# Designing a minibinder against cofilin

Target, cofilin: MEYVLLSRSGVAVADASLGAFNDLKLGKKYKFIIFKLNDSKTEIVVEETSTEQDYDAFLEKLPENDCKYAIYDFEYEIGNGEGKRSKIVFFTWSPDTAPIRAKMVYASSKDALRKALNGISTDIQGTDFSEVAYESVLETVSRGAGSH

Starting binder: MSESEREERLREIERLKEEMEKFFARIFNEIQRLFGKADPGSEAGEIKRELLIRLYEIYEAMRRFFLEQMRKLQ

Co-folded model of the target and the binder:
């Protein structure tokens, strides 16, 4: 394989990763998906899928010392009685205590996954749990609700 | 080369690798600080993305070089 310094990242998105995302988005089969890079850092693969509705269950999947990507089907109530909204939220989890190599490879590979996943309304970069806390995410997703 | 001399050269190369990693960590953190709020679709966001990709490519090449030199001394 020829490697060109000006080329885009060469990281691929596994077919299973696209399938799990579509099952979440179109089938409502999962509440969240955790993705990771494989050991050779050449492919983004599914680490875990879950139907668990408790947001704290999702937060428990985010390690303090490593990076992940995630998709969460975020449901929230409109305060004026208009019912529920659902937004697909993309997370880049990159805690300060993760190894620098992991932080660098996940930051540089994010675009490959984001381009493959259609219908994401919100991107969140998390470096600590306060940035991915339920209330922080709720504020972010509800801020965009009136613009479309 | 004696075992003592080999061990000393390994420690020297390990120290240099650690300094290289600190250098790249500083550059990475600075890119994140300067461009961290850039919209992904904006010109600034594209520059950030390109910088992060290139930084990682150079870092990996240097890391592999250091690891190979250490392997040769073992």
């Amino acid at each position: 394989m020829e490697y060109v310094l000006l080329s885009r990242s060469g990281v691929a998105v596994a077919d299973a990763s696209l399938g799990a995302f579509n099952d979440l988005k179109l089938g409502k089969k999962y509440k969240f998906i955790i993705f990771k890079l494989n050991d050779s850092k050449t492919e983004i693969v599914v680490e875990e899928t879950s139907t668990e509705q408790d947001y704290d269950a999702f937060l428990e999947k985010l390690p303090e010392n490593d990076c992940k990507y995630a998709i969460y089907d975020f449901e929230y109530e409109i305060g004026n009685g208009e019912g529920k909204r659902s937004k697909i939220v993309f997370f880049t989890w990159s805690p300060d205590t993760a190894p620098i190599r992991a932080k660098m490879v996940y930051a540089s590979s994010k675009d490959a996954l984001r381009k493959a996943l259609n219908g994401i309304s919100t991107d969140i970069q998390g470096t600590d749990f306060s940035e991915v806390a339920y209330e922080s995410v709720l504020e972010t997703v509800s801020r965009g609700a009136g613009s479309h | 080369m004696s075992e003592s001399e080999r061990e000393e050269r390994l420690r020297e190369i390990e120290r240099l690798k650690e300094e290289m990693e600190k250098f790249f960590a500083r550059i990475f953190n600075e890119i994140q600080r300067l461009f961290g709020k850039a919209d992904p679709g904006s010109e600034a966001g594209e520059i950030k993305r390109e910088l992060l990709i290139r930084l990682y490519e150079i870092y990996e090449a240097m890391r592999r070089f250091f690891l190979e030199q250490m392997r040769k001394l073992q």

All structures and binding changes here are computational predictions, not observations.

## Step 1: Pro40Phe

With Pro40Phe, predicted association is favored over the starting design. In the binder's loop, proline only grazes target Asp123, whereas phenylalanine rests against target Arg114. An aromatic ring plausibly suits arginine's long, flat-ended side chain. The change enters the parent, the best design so far.

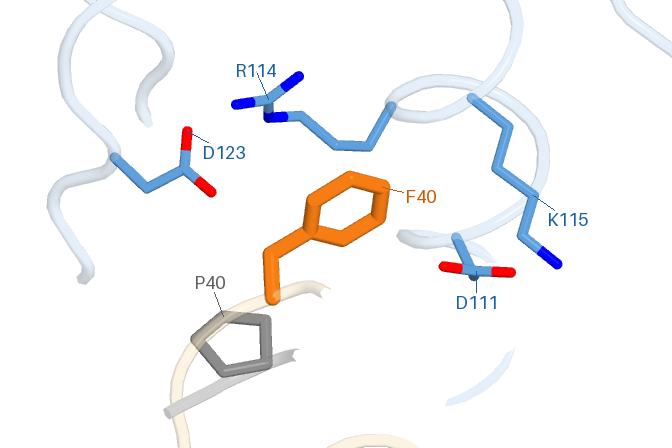
Pro40Phe with target Asp111, Arg114, Lys115 and Asp123; the old side chain is gray, the new one orange and the target's residues blue. Only one of the repeated predictions is pictured each time, with dashes for its possible hydrogen bonds; the text follows the consensus of the predictions, so the two can differ.

## Step 2: Gln32Met

Gln32Met likely makes a tighter binder than the parent and is kept. Both side chains, on the binder's first helix, merely brush target Gln125, so contacts do not explain the gain.

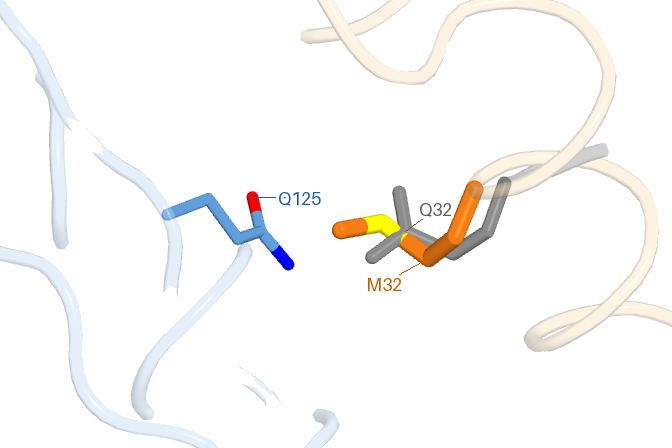
Gln32Met with target Gln125.

## Step 3: Glu21His

Glu21His is predicted to reduce affinity and is dropped. This first-helix position skims target Ile100 before and after, leaving the cause unclear.

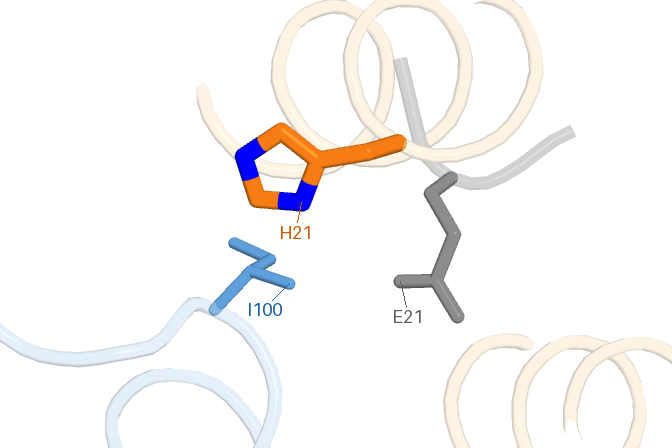
Glu21His with target Ile100.

## Step 4: Arg49His

Arg49His renders the modelled binder stickier and joins the parent. On the second helix, arginine forms a salt bridge with target Asp111 but also lies near the positive target Lys115. Histidine instead leans on target Lys110.

Binder Leu52 loses contact with target Ser108, but the loop gains: binder Lys37 hydrogen-bonds to target Gln125, and binder Asp39 pairs with target Lys110. A shorter, mostly neutral residue may ease repulsion and let the loop settle.

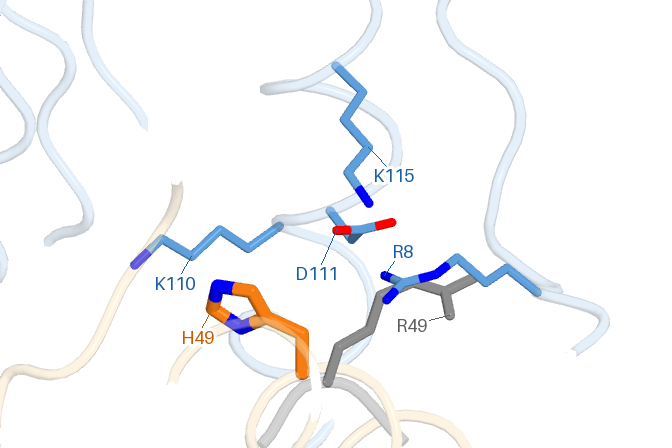
Arg49His with target Arg8, Lys110, Asp111 and Lys115.

## Step 5: Glu57Asp

In a word, the prediction for Glu57Asp is worse. On the second helix, glutamate hardly reaches target Ser9, while aspartate contacts target Ser7 and hydrogen-bonds to the backbone of target Arg8 and Ser9. However, binder Lys37 and Asp39 lose bonds to target Gln125, and Asp39 loses its salt bridge. These losses may offset the new bonds. The parent stays.

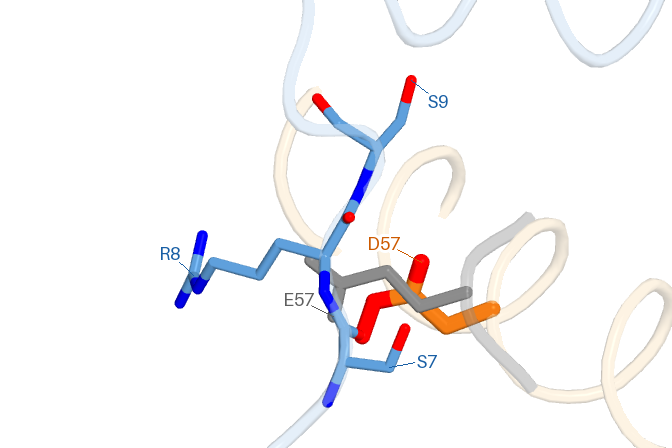
Glu57Asp with target Ser7, Arg8 and Ser9.

## Step 6: Met70Arg

With Met70Arg, computed association is disfavored, so methionine remains. Neither residue, late in the second helix, contacts the target consistently. Binder Lys37 loses its links to target Gln125 and Glu131, suggesting an indirect effect.

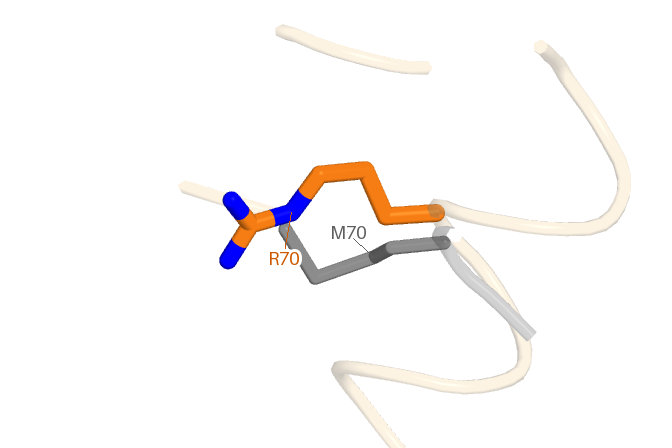
Met70Arg, with no target residue near enough to draw.

## Step 7: Ala25Val and Glu57Arg

Ala25Val with Glu57Arg likely makes a much looser binder, and both are discarded. Valine, on the first helix, sits against target Ile100 as alanine does. Position 57 trades a faint contact with target Ser9 for one with target Arg8, and binder Lys37 again loses its links. Crowding at 25 or charge repulsion at 57 could contribute, but their effects cannot be separated.

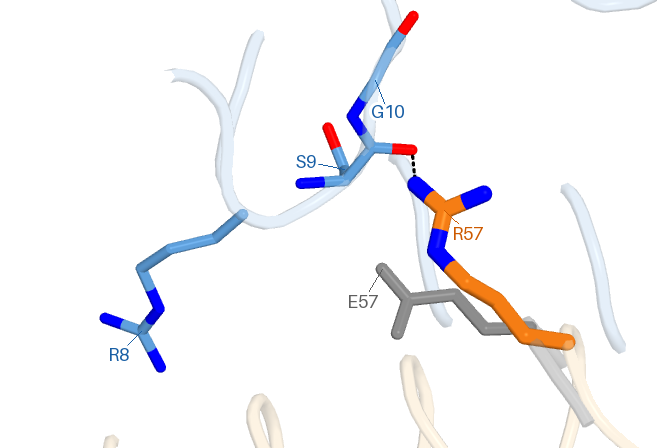
Glu57Arg with target Arg8, Ser9 and Gly10.

## Step 8: Glu21Met

Glu21Met is predicted to reduce affinity sharply and is rejected. Neither residue holds a lasting target contact, though binder Lys37 lets go of target Gln125 and Glu131. Both replacements at 21 remove a negative charge, so glutamate might support the helix or attract the target's basic face from a distance.

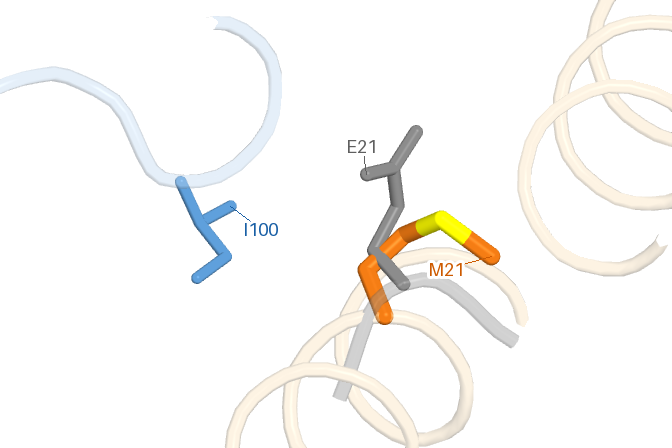
Glu21Met with target Ile100.

## Step 9: Leu55Ser

Leu55Ser leaves the modelled binder less sticky, so leucine stays. From the second helix, leucine packs against target Met104, which small, polar serine scarcely reaches. Binder Phe24 gains contact with that methionine, while binder Lys37 loses its links. Thinner hydrophobic cover over target Met104 is a likely cost.

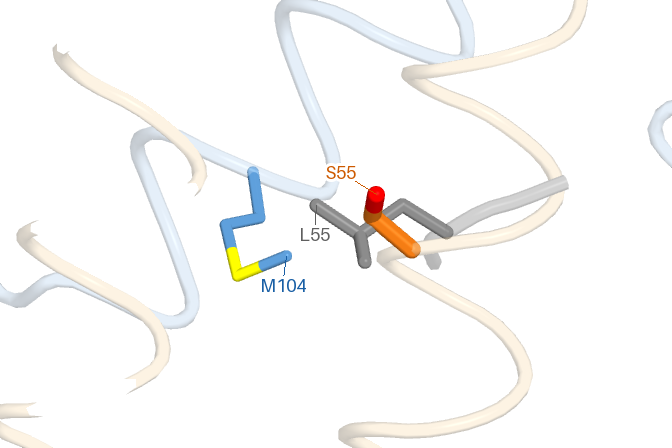
Leu55Ser with target Met104.

## Step 10: Asp39Glu

The predicted verdict on Asp39Glu is neutral, and the parent is unchanged. The loop aspartate pairs with target Lys110 and hydrogen-bonds to target Gln125, but lies near the negative target Asp123. The longer glutamate keeps none of these contacts reliably.

New contacts may compensate, including binder Phe40 with target Lys115 and binder His49 with target Asp111. Binder Lys37 loses its links here too, so that loss alone need not mean weaker predicted binding.

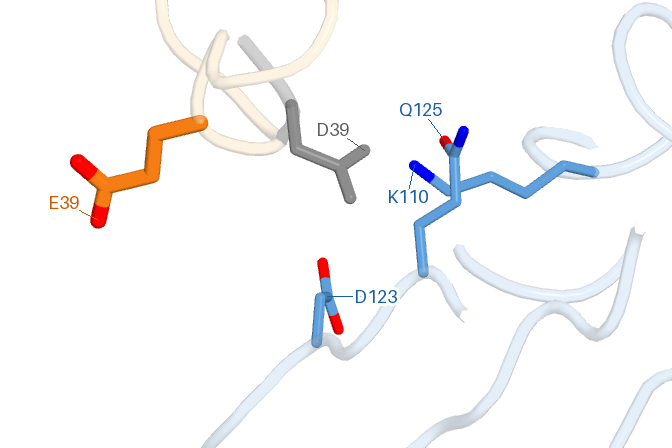
Asp39Glu with target Lys110, Asp123 and Gln125.

## Step 11: Glu60Trp

With Glu60Trp, predicted association is strongly disfavored, and the change is dropped. The second-helix glutamate forms a salt bridge with target Arg101. The tryptophan variant cannot be placed reliably on the target, so lost charge pairing and excess bulk are only possible causes.

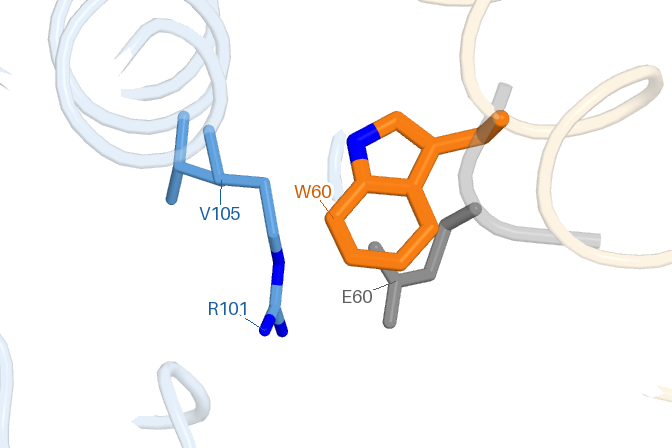
Glu60Trp with target Arg101 and Val105.

## Step 12: Ser4Ala and Phe40Tyr

Ser4Ala with Phe40Tyr likely makes a tighter binder, and both enter the parent. Position 4, early in the first helix, has no stable target contact either way. Phenylalanine lies against target Lys110, Asp111 and Arg114. Tyrosine lies against target Lys110, Arg114 and Lys115 and hydrogen-bonds to target Asp111. Binder Glu46 also loses its like-charge approach to that aspartate.

The added hydroxyl is a plausible benefit, as is alanine's preference for helices, but neither change is tested alone.

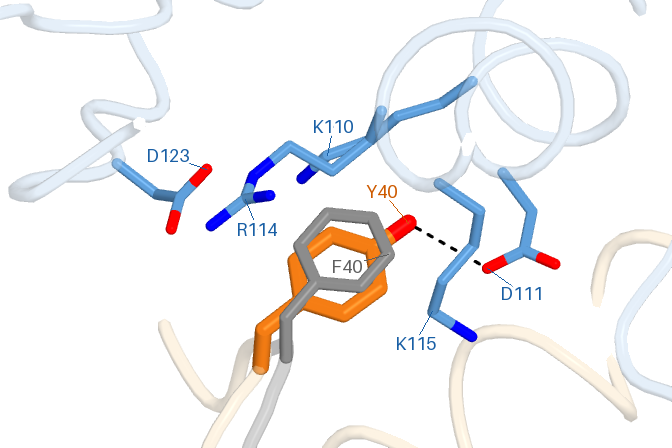
Phe40Tyr with target Lys110, Asp111, Arg114, Lys115 and Asp123.

## Step 13: Phe35Tyr

Phe35Tyr is computed to reduce affinity and is not kept. Neither ring, on the first helix, engages the target steadily. Binder His49 gains a bond to target Asp111 while binder Lys37 loses its links, so the hydroxyl may act through the binder's own packing.

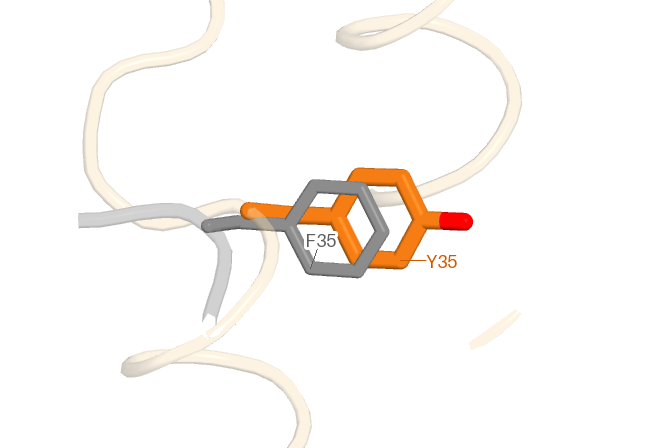
Phe35Tyr, with no target residue close enough to show.

## Step 14: Ala25Phe and Lys48Met

Ala25Phe with Lys48Met renders the modelled binder far less sticky, and both are dropped. In the parent, alanine meets target Ile100, and the second-helix lysine hydrogen-bonds to target Gln125. The variant yields no trustworthy bound arrangement. Phenylalanine may be too large, and methionine cannot donate that hydrogen bond, but either could be responsible.

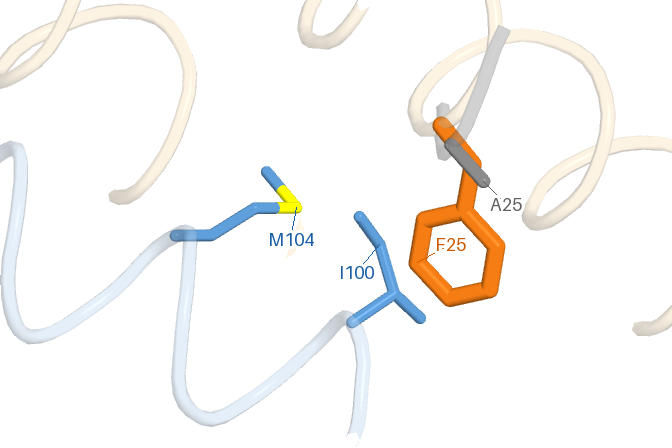
Ala25Phe with target Ile100 and Met104.

## Step 15: Lys48Ser

For Lys48Ser, the prediction is much worse, so lysine stays. Serine loses the hydrogen bond to target Gln125. Binder Lys37 and Ala38 also lose backbone bonds to that glutamine, and binder Asp39 parts from target Lys110. Lysine's long reach and amino group, absent from both replacements, may hold this network together.

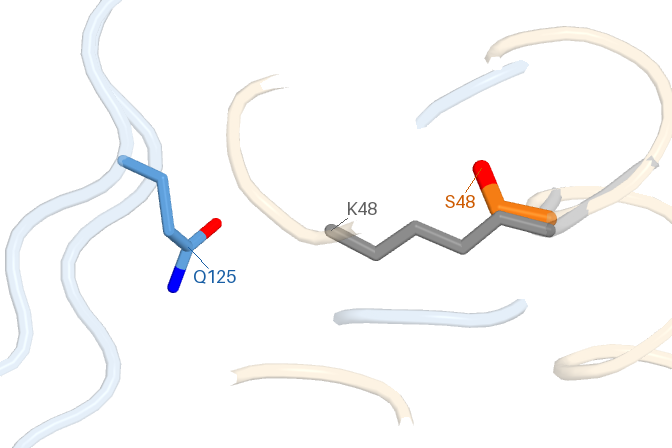
Lys48Ser with target Gln125.

## Step 16: Asp39Lys

With Asp39Lys, predicted association is disfavored, and aspartate is retained. Lysine gives up the bonds to target Lys110 and Gln125, and binder Tyr40 also leaves target Lys110. Glutamate loses those bonds at no predicted cost in an earlier parent, so reversing the charge beside a target lysine may be what matters.

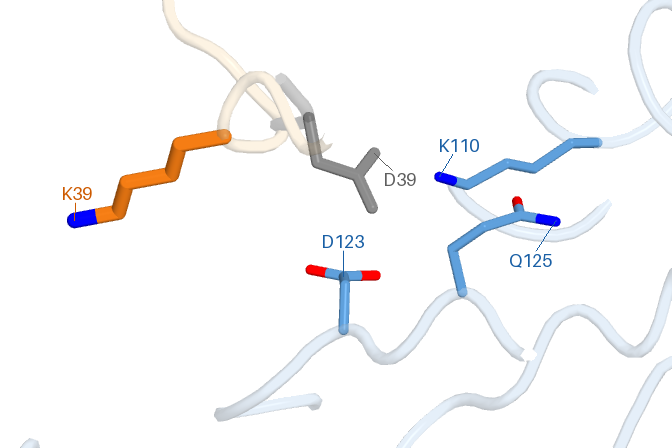
Asp39Lys with target Lys110, Asp123 and Gln125.

## Step 17: Asn29Tyr

Asn29Tyr likely makes a looser binder and is set aside. On the first helix, asparagine just grazes target Ile100, whereas tyrosine packs against it and hydrogen-bonds to target Lys103. Meanwhile, binder Lys37 and Ala38 lose backbone bonds to target Gln125. The ring may gain its contacts by shifting the binder.

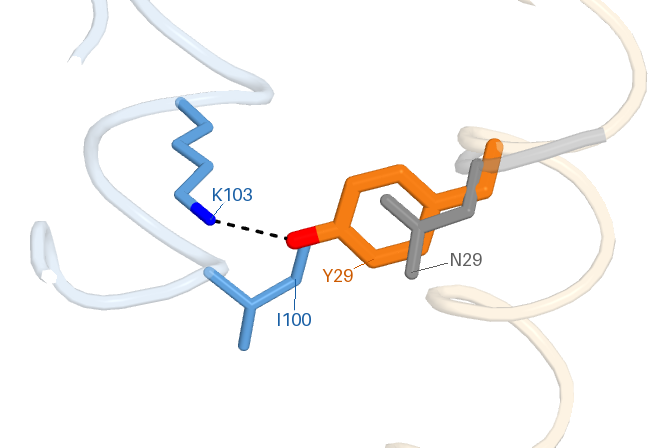
Asn29Tyr with target Ile100 and Lys103.

## Step 18: Glu57Asp and Met70Arg

Glu57Asp with Met70Arg is predicted to leave affinity about the same, and the parent stays. Glutamate has no regular target contact here, while aspartate touches target Ser7 and Arg8 and hydrogen-bonds to target Ser9. Position 70 remains unengaged, and binder Ile53 gains contact with target Asp111. Each change alone fares worse in an earlier parent, so their effects appear to depend on context.

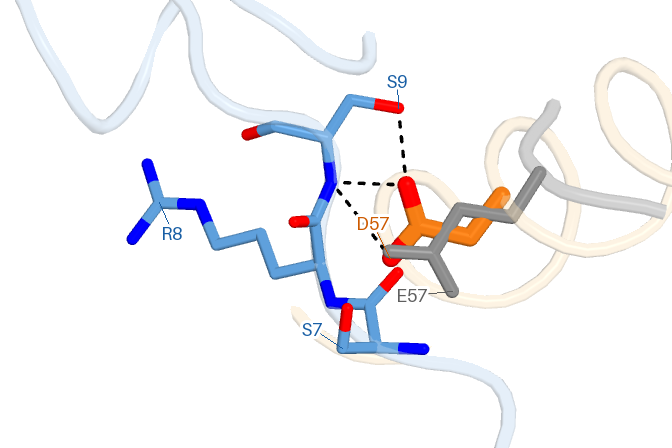
Glu57Asp with target Ser7, Arg8 and Ser9.

## The resulting design

The best design comes from step 12 and carries Ser4Ala, Gln32Met, Pro40Tyr and Arg49His. It is predicted to bind far better than the start, with a confidently modelled interface.

Final binder: MSEAEREERLREIERLKEEMEKFFARIFNEIMRLFGKADYGSEAGEIKHELLIRLYEIYEAMRRFFLEQMRKLQ

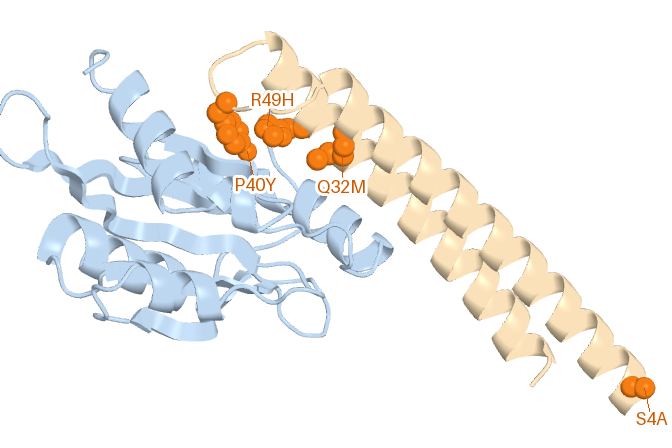
The final complex, with the target pale blue, the binder pale orange and side chains that differ from the start as orange spheres.

## What cofilin wants from a binder

The predictions favor hydrophobic cover around target Met104, supplied by binder Phe24, Phe28, Leu55, Tyr56 and Tyr59. Nearby, binder Ala25 and Phe28 meet target Ile100, and binder Leu52 and Ile53 meet target Ala107 and Ser108.

Around this core, they favor an aromatic at binder position 40 against target Arg114, and histidine over arginine at 49. Target Gln125 takes hydrogen bonds from binder Lys48 and the loop backbone. Acidic side chains suit binder positions 39 and 60, near target Lys110 and Arg101.

The predictions argue against shortening binder Lys48 or Leu55, replacing binder Glu21, or putting lysine at 39 or tryptophan at 60. Larger residues at 25 are suspect, though only tried alongside other changes. Extra contacts at binder positions 29 and 57 bring no predicted gain, so judge each new contact by what happens across the whole interface.